Interviewer: The target is an IreB family regulatory phosphoprotein from Eubacteriales: MTDAERLRLIYSALQERGYAPINQIVGFLLTGDPTYITNHNGARSLAGRINRSELLSEIVADYIQALVENKD

The starting design is an 81-residue minibinder: SAREIARLIPESAKKTGQAAETLARLIPTMIPLIREQGIAVGEPFLKAFQQKRPFLREFFRENGLGETFARFEREIDEIMQ

Predicted starting complex, target first:
């Protein structure tokens, strides 16, 4: 299972439990604290298998690129 | 998907003009992870940082974070040695 597939499942589990999924996932990625992620549908276990370093690297790279492309 | 989530973070930050402070929070989390796990894990970030360094330098300077960015440059140069 890829980290992208893990994130999709985590997103759905958070949404089903009434959380704001982006806020919770960002909190997890920045701190490494798995309690940001609900245990619904095994989402917390999936979060523990994510390579945070690689995913953060991709997110920051995309963000830098978006800033360059959308500079006002 | 992961890419959809990643794209939502930059969009939210751009709306308030907080992009420099958002990067100022994200970059320091990357540096120790790269030092511990090696350059390969941070390669997308390092490539983007190196390619866009002049833009980022001016961007941080315009937002009052010039010294913060100078620190990031020194730390990343050290990693890239």
């Amino acid at each position: 299972m890829t980290d992208a597939e893990r994130l999709r499942l985590i997103y759905s589990a958070l949404q089903e439990r009434g959380y704001a999924p982006i806020n919770q996932i960002v909190g997890f990625l920045l701190t490494g604290d798995p309690t940001y992620i609900t245990n619904h549908n095994g989402a917390r276990s999936l979060a523990g298998r994510i390579n945070r370093s690689e995913l953060l690297s991709e997110i920051v790279a995309d963000y830098i690129q978006a800033l360059v492309e959308n500079k006002d | 998907s992961a890419r959809e989530i990643a794209r939502l973070i930059p969009e939210s930050a751009k709306k308030t003009g907080q992009a420099a402070e958002t990067l100022a929070r994200l970059i320091p989390t990357m540096i120790p992870l790269i030092r511990e796990q090696g350059i390969a894990v941070g390669e997308p970030f390092l490539k983007a940082f190196q390619q866009k360094r002049p833009f980022l330098r001016e961007f941080f300077r315009e937002n009052g974070l010039g010294e913060t960015f100078a620190r990031f440059e020194r730390e990343i140069d050290e990693i890239m040695q």

How does it sit?

Designer: Its three helices meet a largely hydrophobic surface, chiefly the target helix running from Ser53 through Val60, Tyr63, Ile64 and Leu67. The first binder helix also reaches the target's Leu7, Ile22 and Val26. All structures and binding changes here are computed, not measured.

Interviewer: What does the first trial, V41A/K52Y, do to the binder?

Designer: Predicted binding is improved, making this the incumbent, our running best. Tyr52 keeps the lysine's packing on target Ile64 and Val68 and adds a hydrogen bond to Gln65, while Ala41 largely withdraws from target Ser53 and Glu54. The tyrosine plausibly helps, but neither mutation is tested alone.

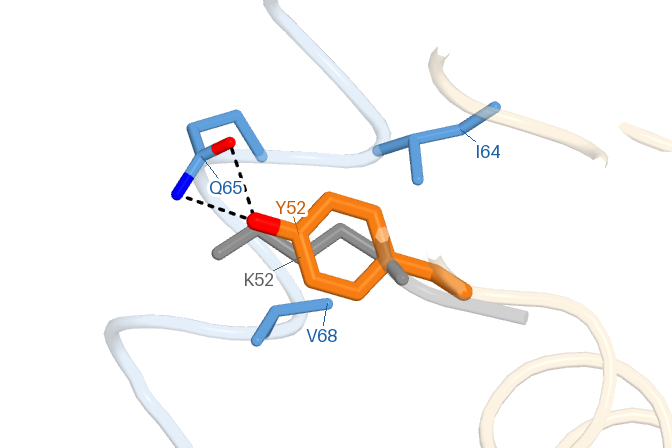
K52Y beside target Ile64, Gln65 and Val68, with the old side chain gray, the new one orange and target residues blue. Here and below, any dashes link polar atoms that lie close in one sampled model; some don't hold up in repeat predictions, and the text doesn't count them.

Interviewer: And L26I?

Designer: Predicted binding is essentially unchanged, so Leu26 stays. Isoleucine keeps the contact with target Leu30 but loses Val60, suggesting some latitude in hydrophobic shape.

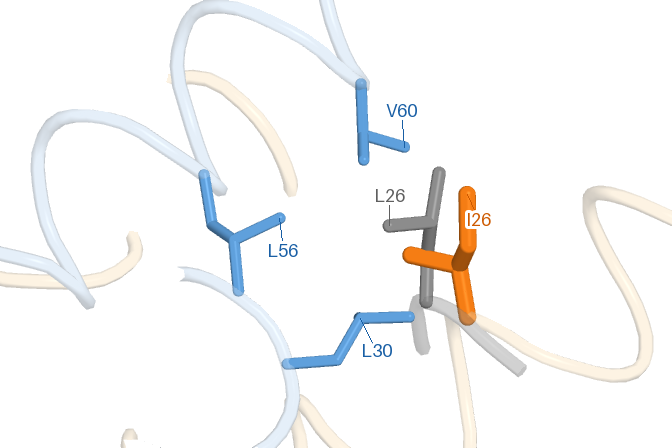
L26I with target Leu30, Leu56 and Val60.

Interviewer: What about A2I/L56M?

Designer: It comes out behind in the prediction. Binder Ala2 grazed target Leu7, and binder Leu56 rested on target Ile64. The variant cannot be placed reliably, so its contacts offer no explanation.

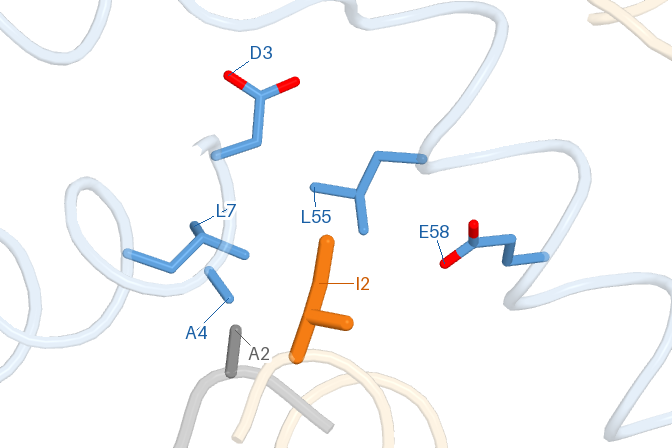
A2I with target Asp3, Ala4, Leu7, Leu55 and Glu58.

Interviewer: How does A19W/F55L fare?

Designer: Predicted binding is reduced, again without a dependable pose. Binder Ala19 and Phe55 both met target Leu67, with Phe55 also covering Val68 and Lys71. Tryptophan may crowd the site, or leucine may cover too little.

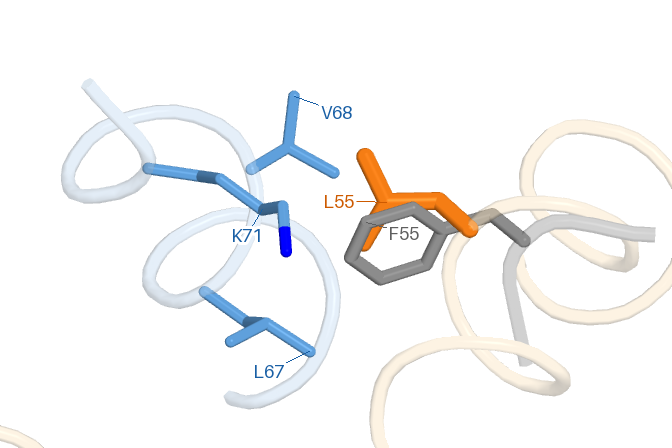
F55L with target Leu67, Val68 and Lys71.

Interviewer: And R3S/P10L?

Designer: The modelled interface improves, and both mutations are kept. Arg3 had no consistent contact in the incumbent, whereas Ser3 makes a backbone hydrogen bond with target Asp62. Leu10 extends the proline's packing on target Tyr63 to Ala66 and Leu67. Broader hydrophobic coverage may outweigh the hydrogen bonds lost elsewhere, at target Ser53 and Ser57.

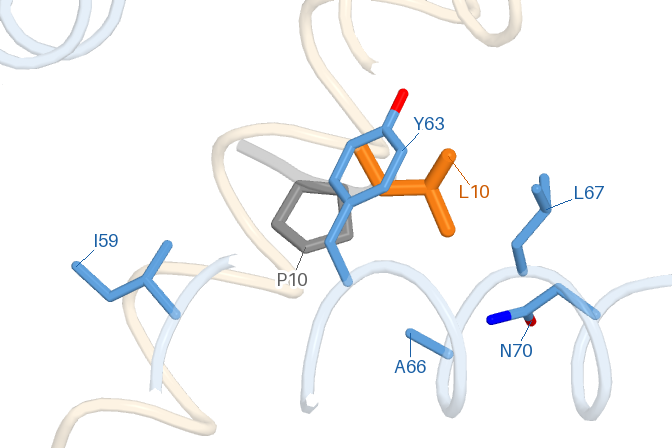
P10L with target Ile59, Tyr63, Ala66, Leu67 and Asn70.

Interviewer: What happens with L26D/Y52H?

Designer: Predicted binding is sharply reduced, and no trustworthy pose emerges. Aspartate puts a charge where leucine met target Val60, which is probably costly. Histidine may also fail to replace the tyrosine's contacts with target Ile64, Gln65 and Val68.

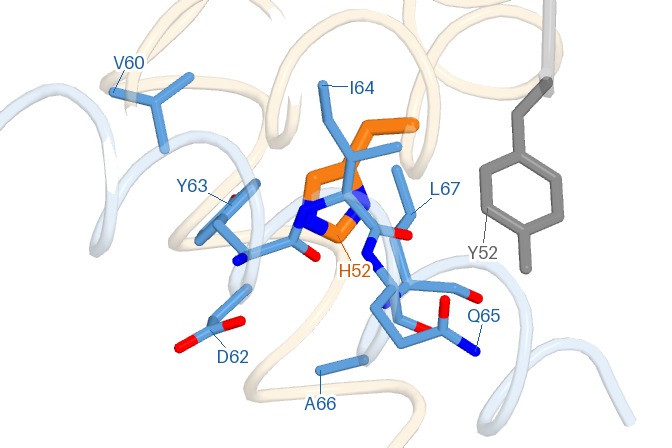
Y52H, laid onto the earlier design's pose, with target residues including Ile64 and Gln65.

Interviewer: And A6E/A13G?

Designer: The modelled interface deteriorates. Ala6 nestled against target Ile59, Asp62 and Tyr63. Glu6 keeps the Ile59 packing but brings negative charge near Glu58 and Asp62, and binder Ser3 loses its hydrogen bond. Gly13 gains a backbone hydrogen bond with target Tyr63, though glycine can destabilize helices. Repulsion is a likely contributor.

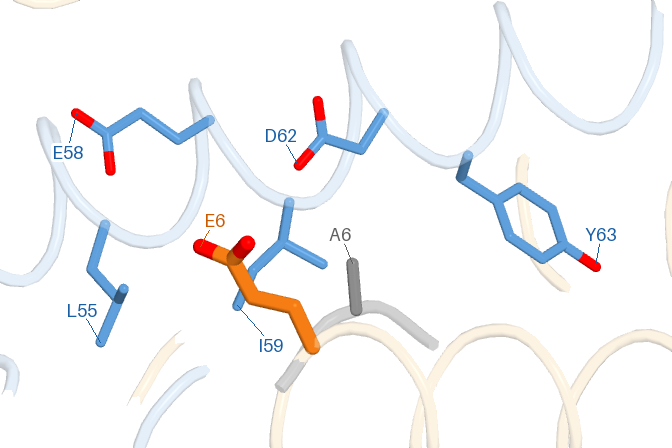
A6E with target Leu55, Glu58, Ile59, Asp62 and Tyr63.

Interviewer: What does K14R do?

Designer: It comes out about level in the prediction, and the incumbent stands. Lysine only brushed target Asn70, while arginine packs against it and hydrogen-bonds to its backbone. An added bond need not bring a gain.

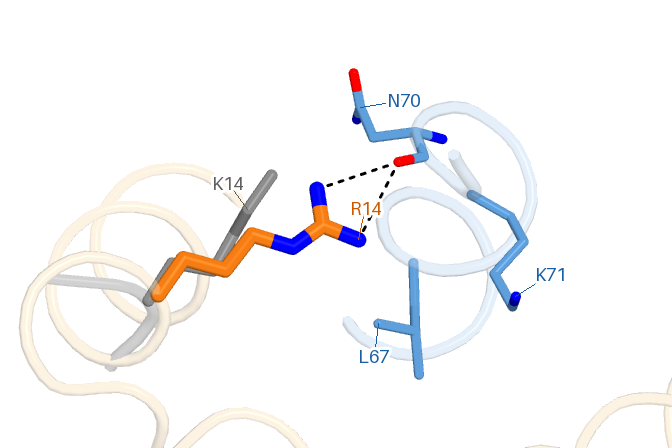
K14R with target Leu67, Asn70 and Lys71.

Interviewer: How about T22Q/L56D?

Designer: This falls far behind in the prediction. Binder Gln22 and Asp56 scarcely reach target Tyr63 and Ile64, where their predecessors packed, and binder Tyr52 loses its hydrogen bond. Polar groups probably suit these hydrophobic contacts poorly.

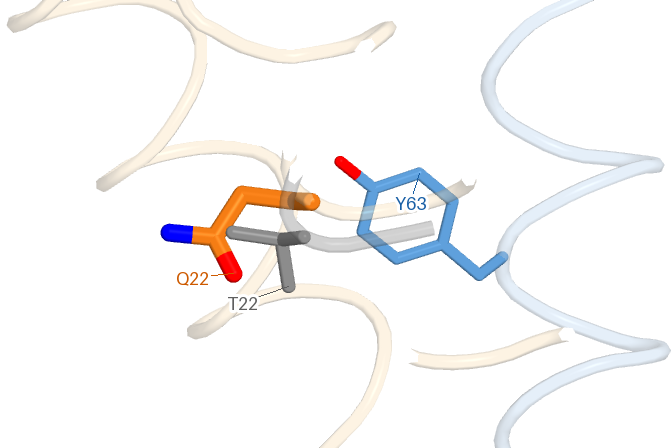
T22Q with target Tyr63.

Interviewer: And T22L?

Designer: Predicted binding is greatly improved, giving a new incumbent. Threonine packed on target Tyr63, yet leucine only grazes Val26, Leu30 and Tyr63, so direct contacts hardly explain the gain. Binder Gly42 and Phe45 do regain contacts with target Ser57. Leucine, more hydrophobic and helix-friendly than threonine, may settle the binder's own fold.

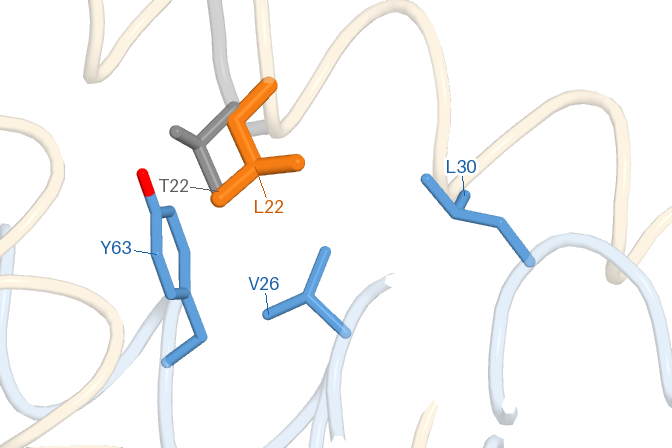
T22L with target Val26, Leu30 and Tyr63.

Interviewer: What comes of A2H/Q37E?

Designer: The pair comes out ahead in the prediction and is carried forward. Where alanine made glancing contacts, His2 packs against target Asp3, Ala4, Leu55, Glu58 and Ile59, hydrogen-bonding to Glu58 and, through backbone, to Asp62. Glu37, like the glutamine, only skims target Ser53. The contacts point toward His2 without isolating it.

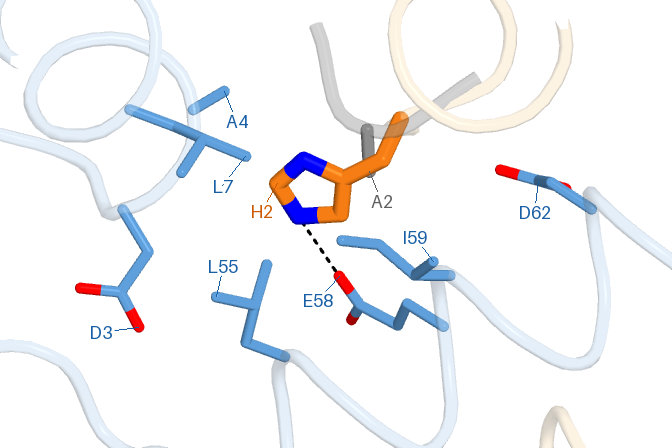
A2H with target residues including Ala4, Leu55, Glu58, Ile59 and Asp62.

Interviewer: And L8M?

Designer: Predicted binding barely moves, so Leu8 remains. Methionine keeps the packing on target Ile22 and also reaches Tyr11, to no evident benefit.

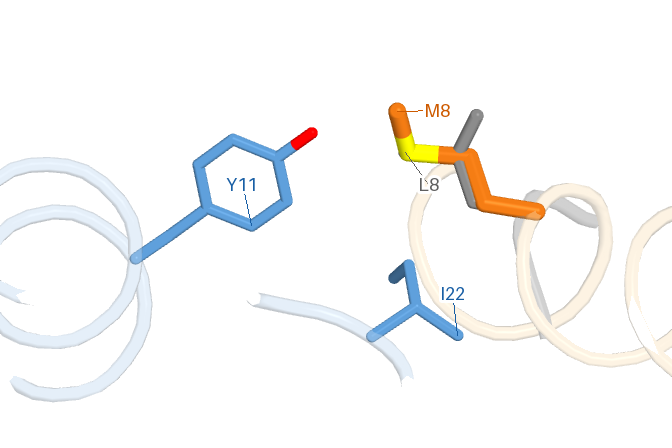
L8M with target Tyr11 and Ile22.

Interviewer: What about T29Y/F45Y?

Designer: The modelled interface deteriorates badly. Tyr29 packs on target Leu30, which threonine only brushed, but binder Arg25 loses that contact. Tyr45 retains the phenylalanine's contacts with target Val60 and Ile64 and its backbone hydrogen bond with Ser57, but stops packing on Ser57. A buried hydroxyl at 45 or excess bulk at 29 could be responsible.

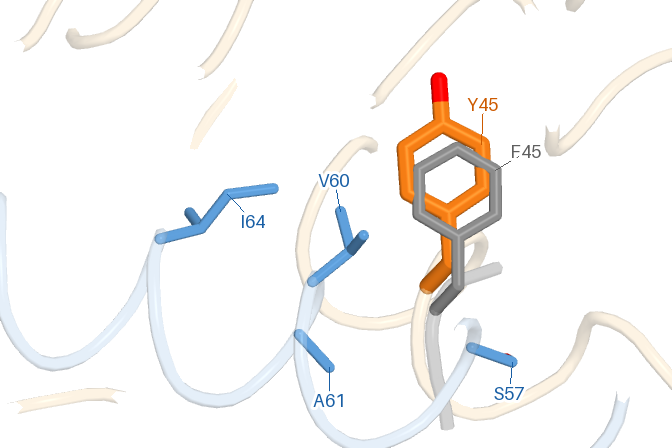
F45Y with target Ser57, Val60, Ala61 and Ile64.

Interviewer: And P44N?

Designer: There is no real change in predicted binding, and the incumbent holds. Asparagine trades the proline's packing on target Ser57 for a backbone hydrogen bond, while still touching Glu58.

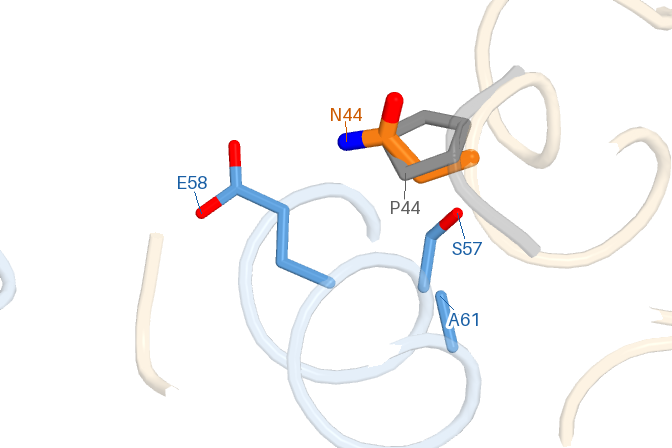
P44N with target Ser57, Glu58 and Ala61.

Interviewer: How does H2V/P44A compare?

Designer: Predicted binding is improved, and this becomes the incumbent. Val2 gives up the histidine's hydrogen bonds but still packs on target Ala4, Leu55, Glu58 and Ile59, and binder Ala6 regains Ile59. Ala44 makes the same backbone bond as Asn44, so that bond alone probably isn't the reason. Snugger packing or alanine's helix preference might be.

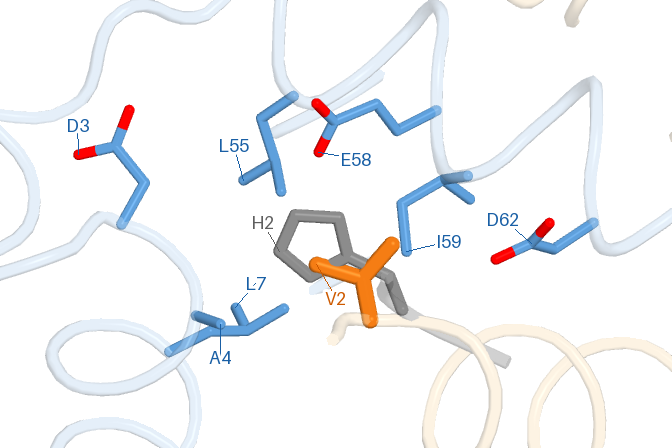
H2V with target residues including Ala4, Leu55, Glu58 and Ile59.

Interviewer: And L10Y/L56H?

Designer: It ends up far behind in the prediction, with no credible pose. The mutations remove one leucine from target Tyr63, Ala66 and Leu67 and another from Ile64. Either ring may fit poorly.

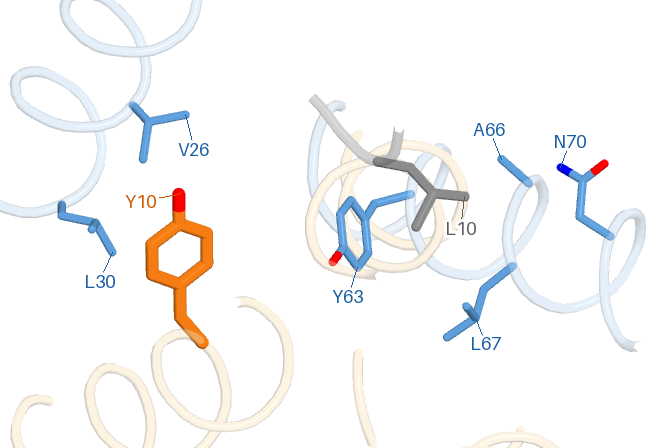
L10Y, laid onto the earlier design's pose, with target residues including Tyr63, Ala66 and Leu67.

Interviewer: What does L8Q/E43I give?

Designer: Predicted binding is about unchanged, so neither is kept. Gln8 preserves the packing on target Ile22 and adds a hydrogen bond to Tyr11. Ile43, like the glutamate, hardly meets target Ser57. Both positions seem tolerant.

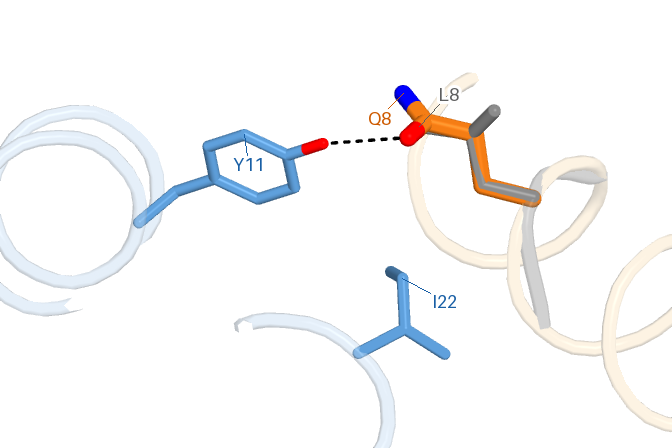
L8Q with target Tyr11 and Ile22.

Interviewer: Which design is best overall?

Designer: The one carrying A2V/R3S/P10L/T22L/Q37E/V41A/P44A/K52Y, which comes out far ahead of the start, with a confidently predicted interface: SVSEIARLILESAKKTGQAAELLARLIPTMIPLIREEGIAAGEAFLKAFQQYRPFLREFFRENGLGETFARFEREIDEIMQ

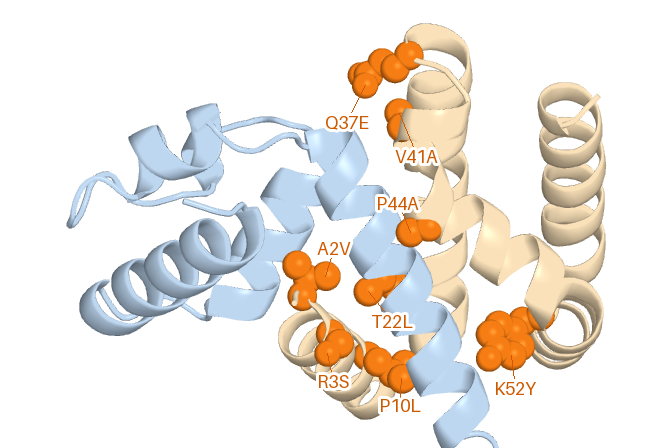
The final complex, with the target pale blue, the binder pale orange and side chains differing from the start as orange spheres.

Interviewer: What does this target want from a binder?

Designer: The predictions favor hydrophobic coverage of the target stretch from Ile59 to Val68. On the binder, that means Val2 and a small Ala6 by target Ile59, Leu10 across Tyr63 and Leu67, an aliphatic residue at 26 near Leu30 and Val60, and Phe45, Phe55 and Leu56 along Ile64 and Leu67. Binder Tyr52 adds a hydrogen bond to target Gln65, and binder backbone engages target Ser57 and Asp62. Leucine at 22 gives the clearest single gain, while binder positions 8, 14 and 43 appear flexible.

The predictions disfavor negative charge at binder position 6, facing target Glu58 and Asp62, polar replacements at 22, 26 or 56, and larger rings at 10, 19, 29 or 45. Those warnings all come from paired mutations, so individual blame is uncertain, although every variant that replaces binder Leu56 falls behind.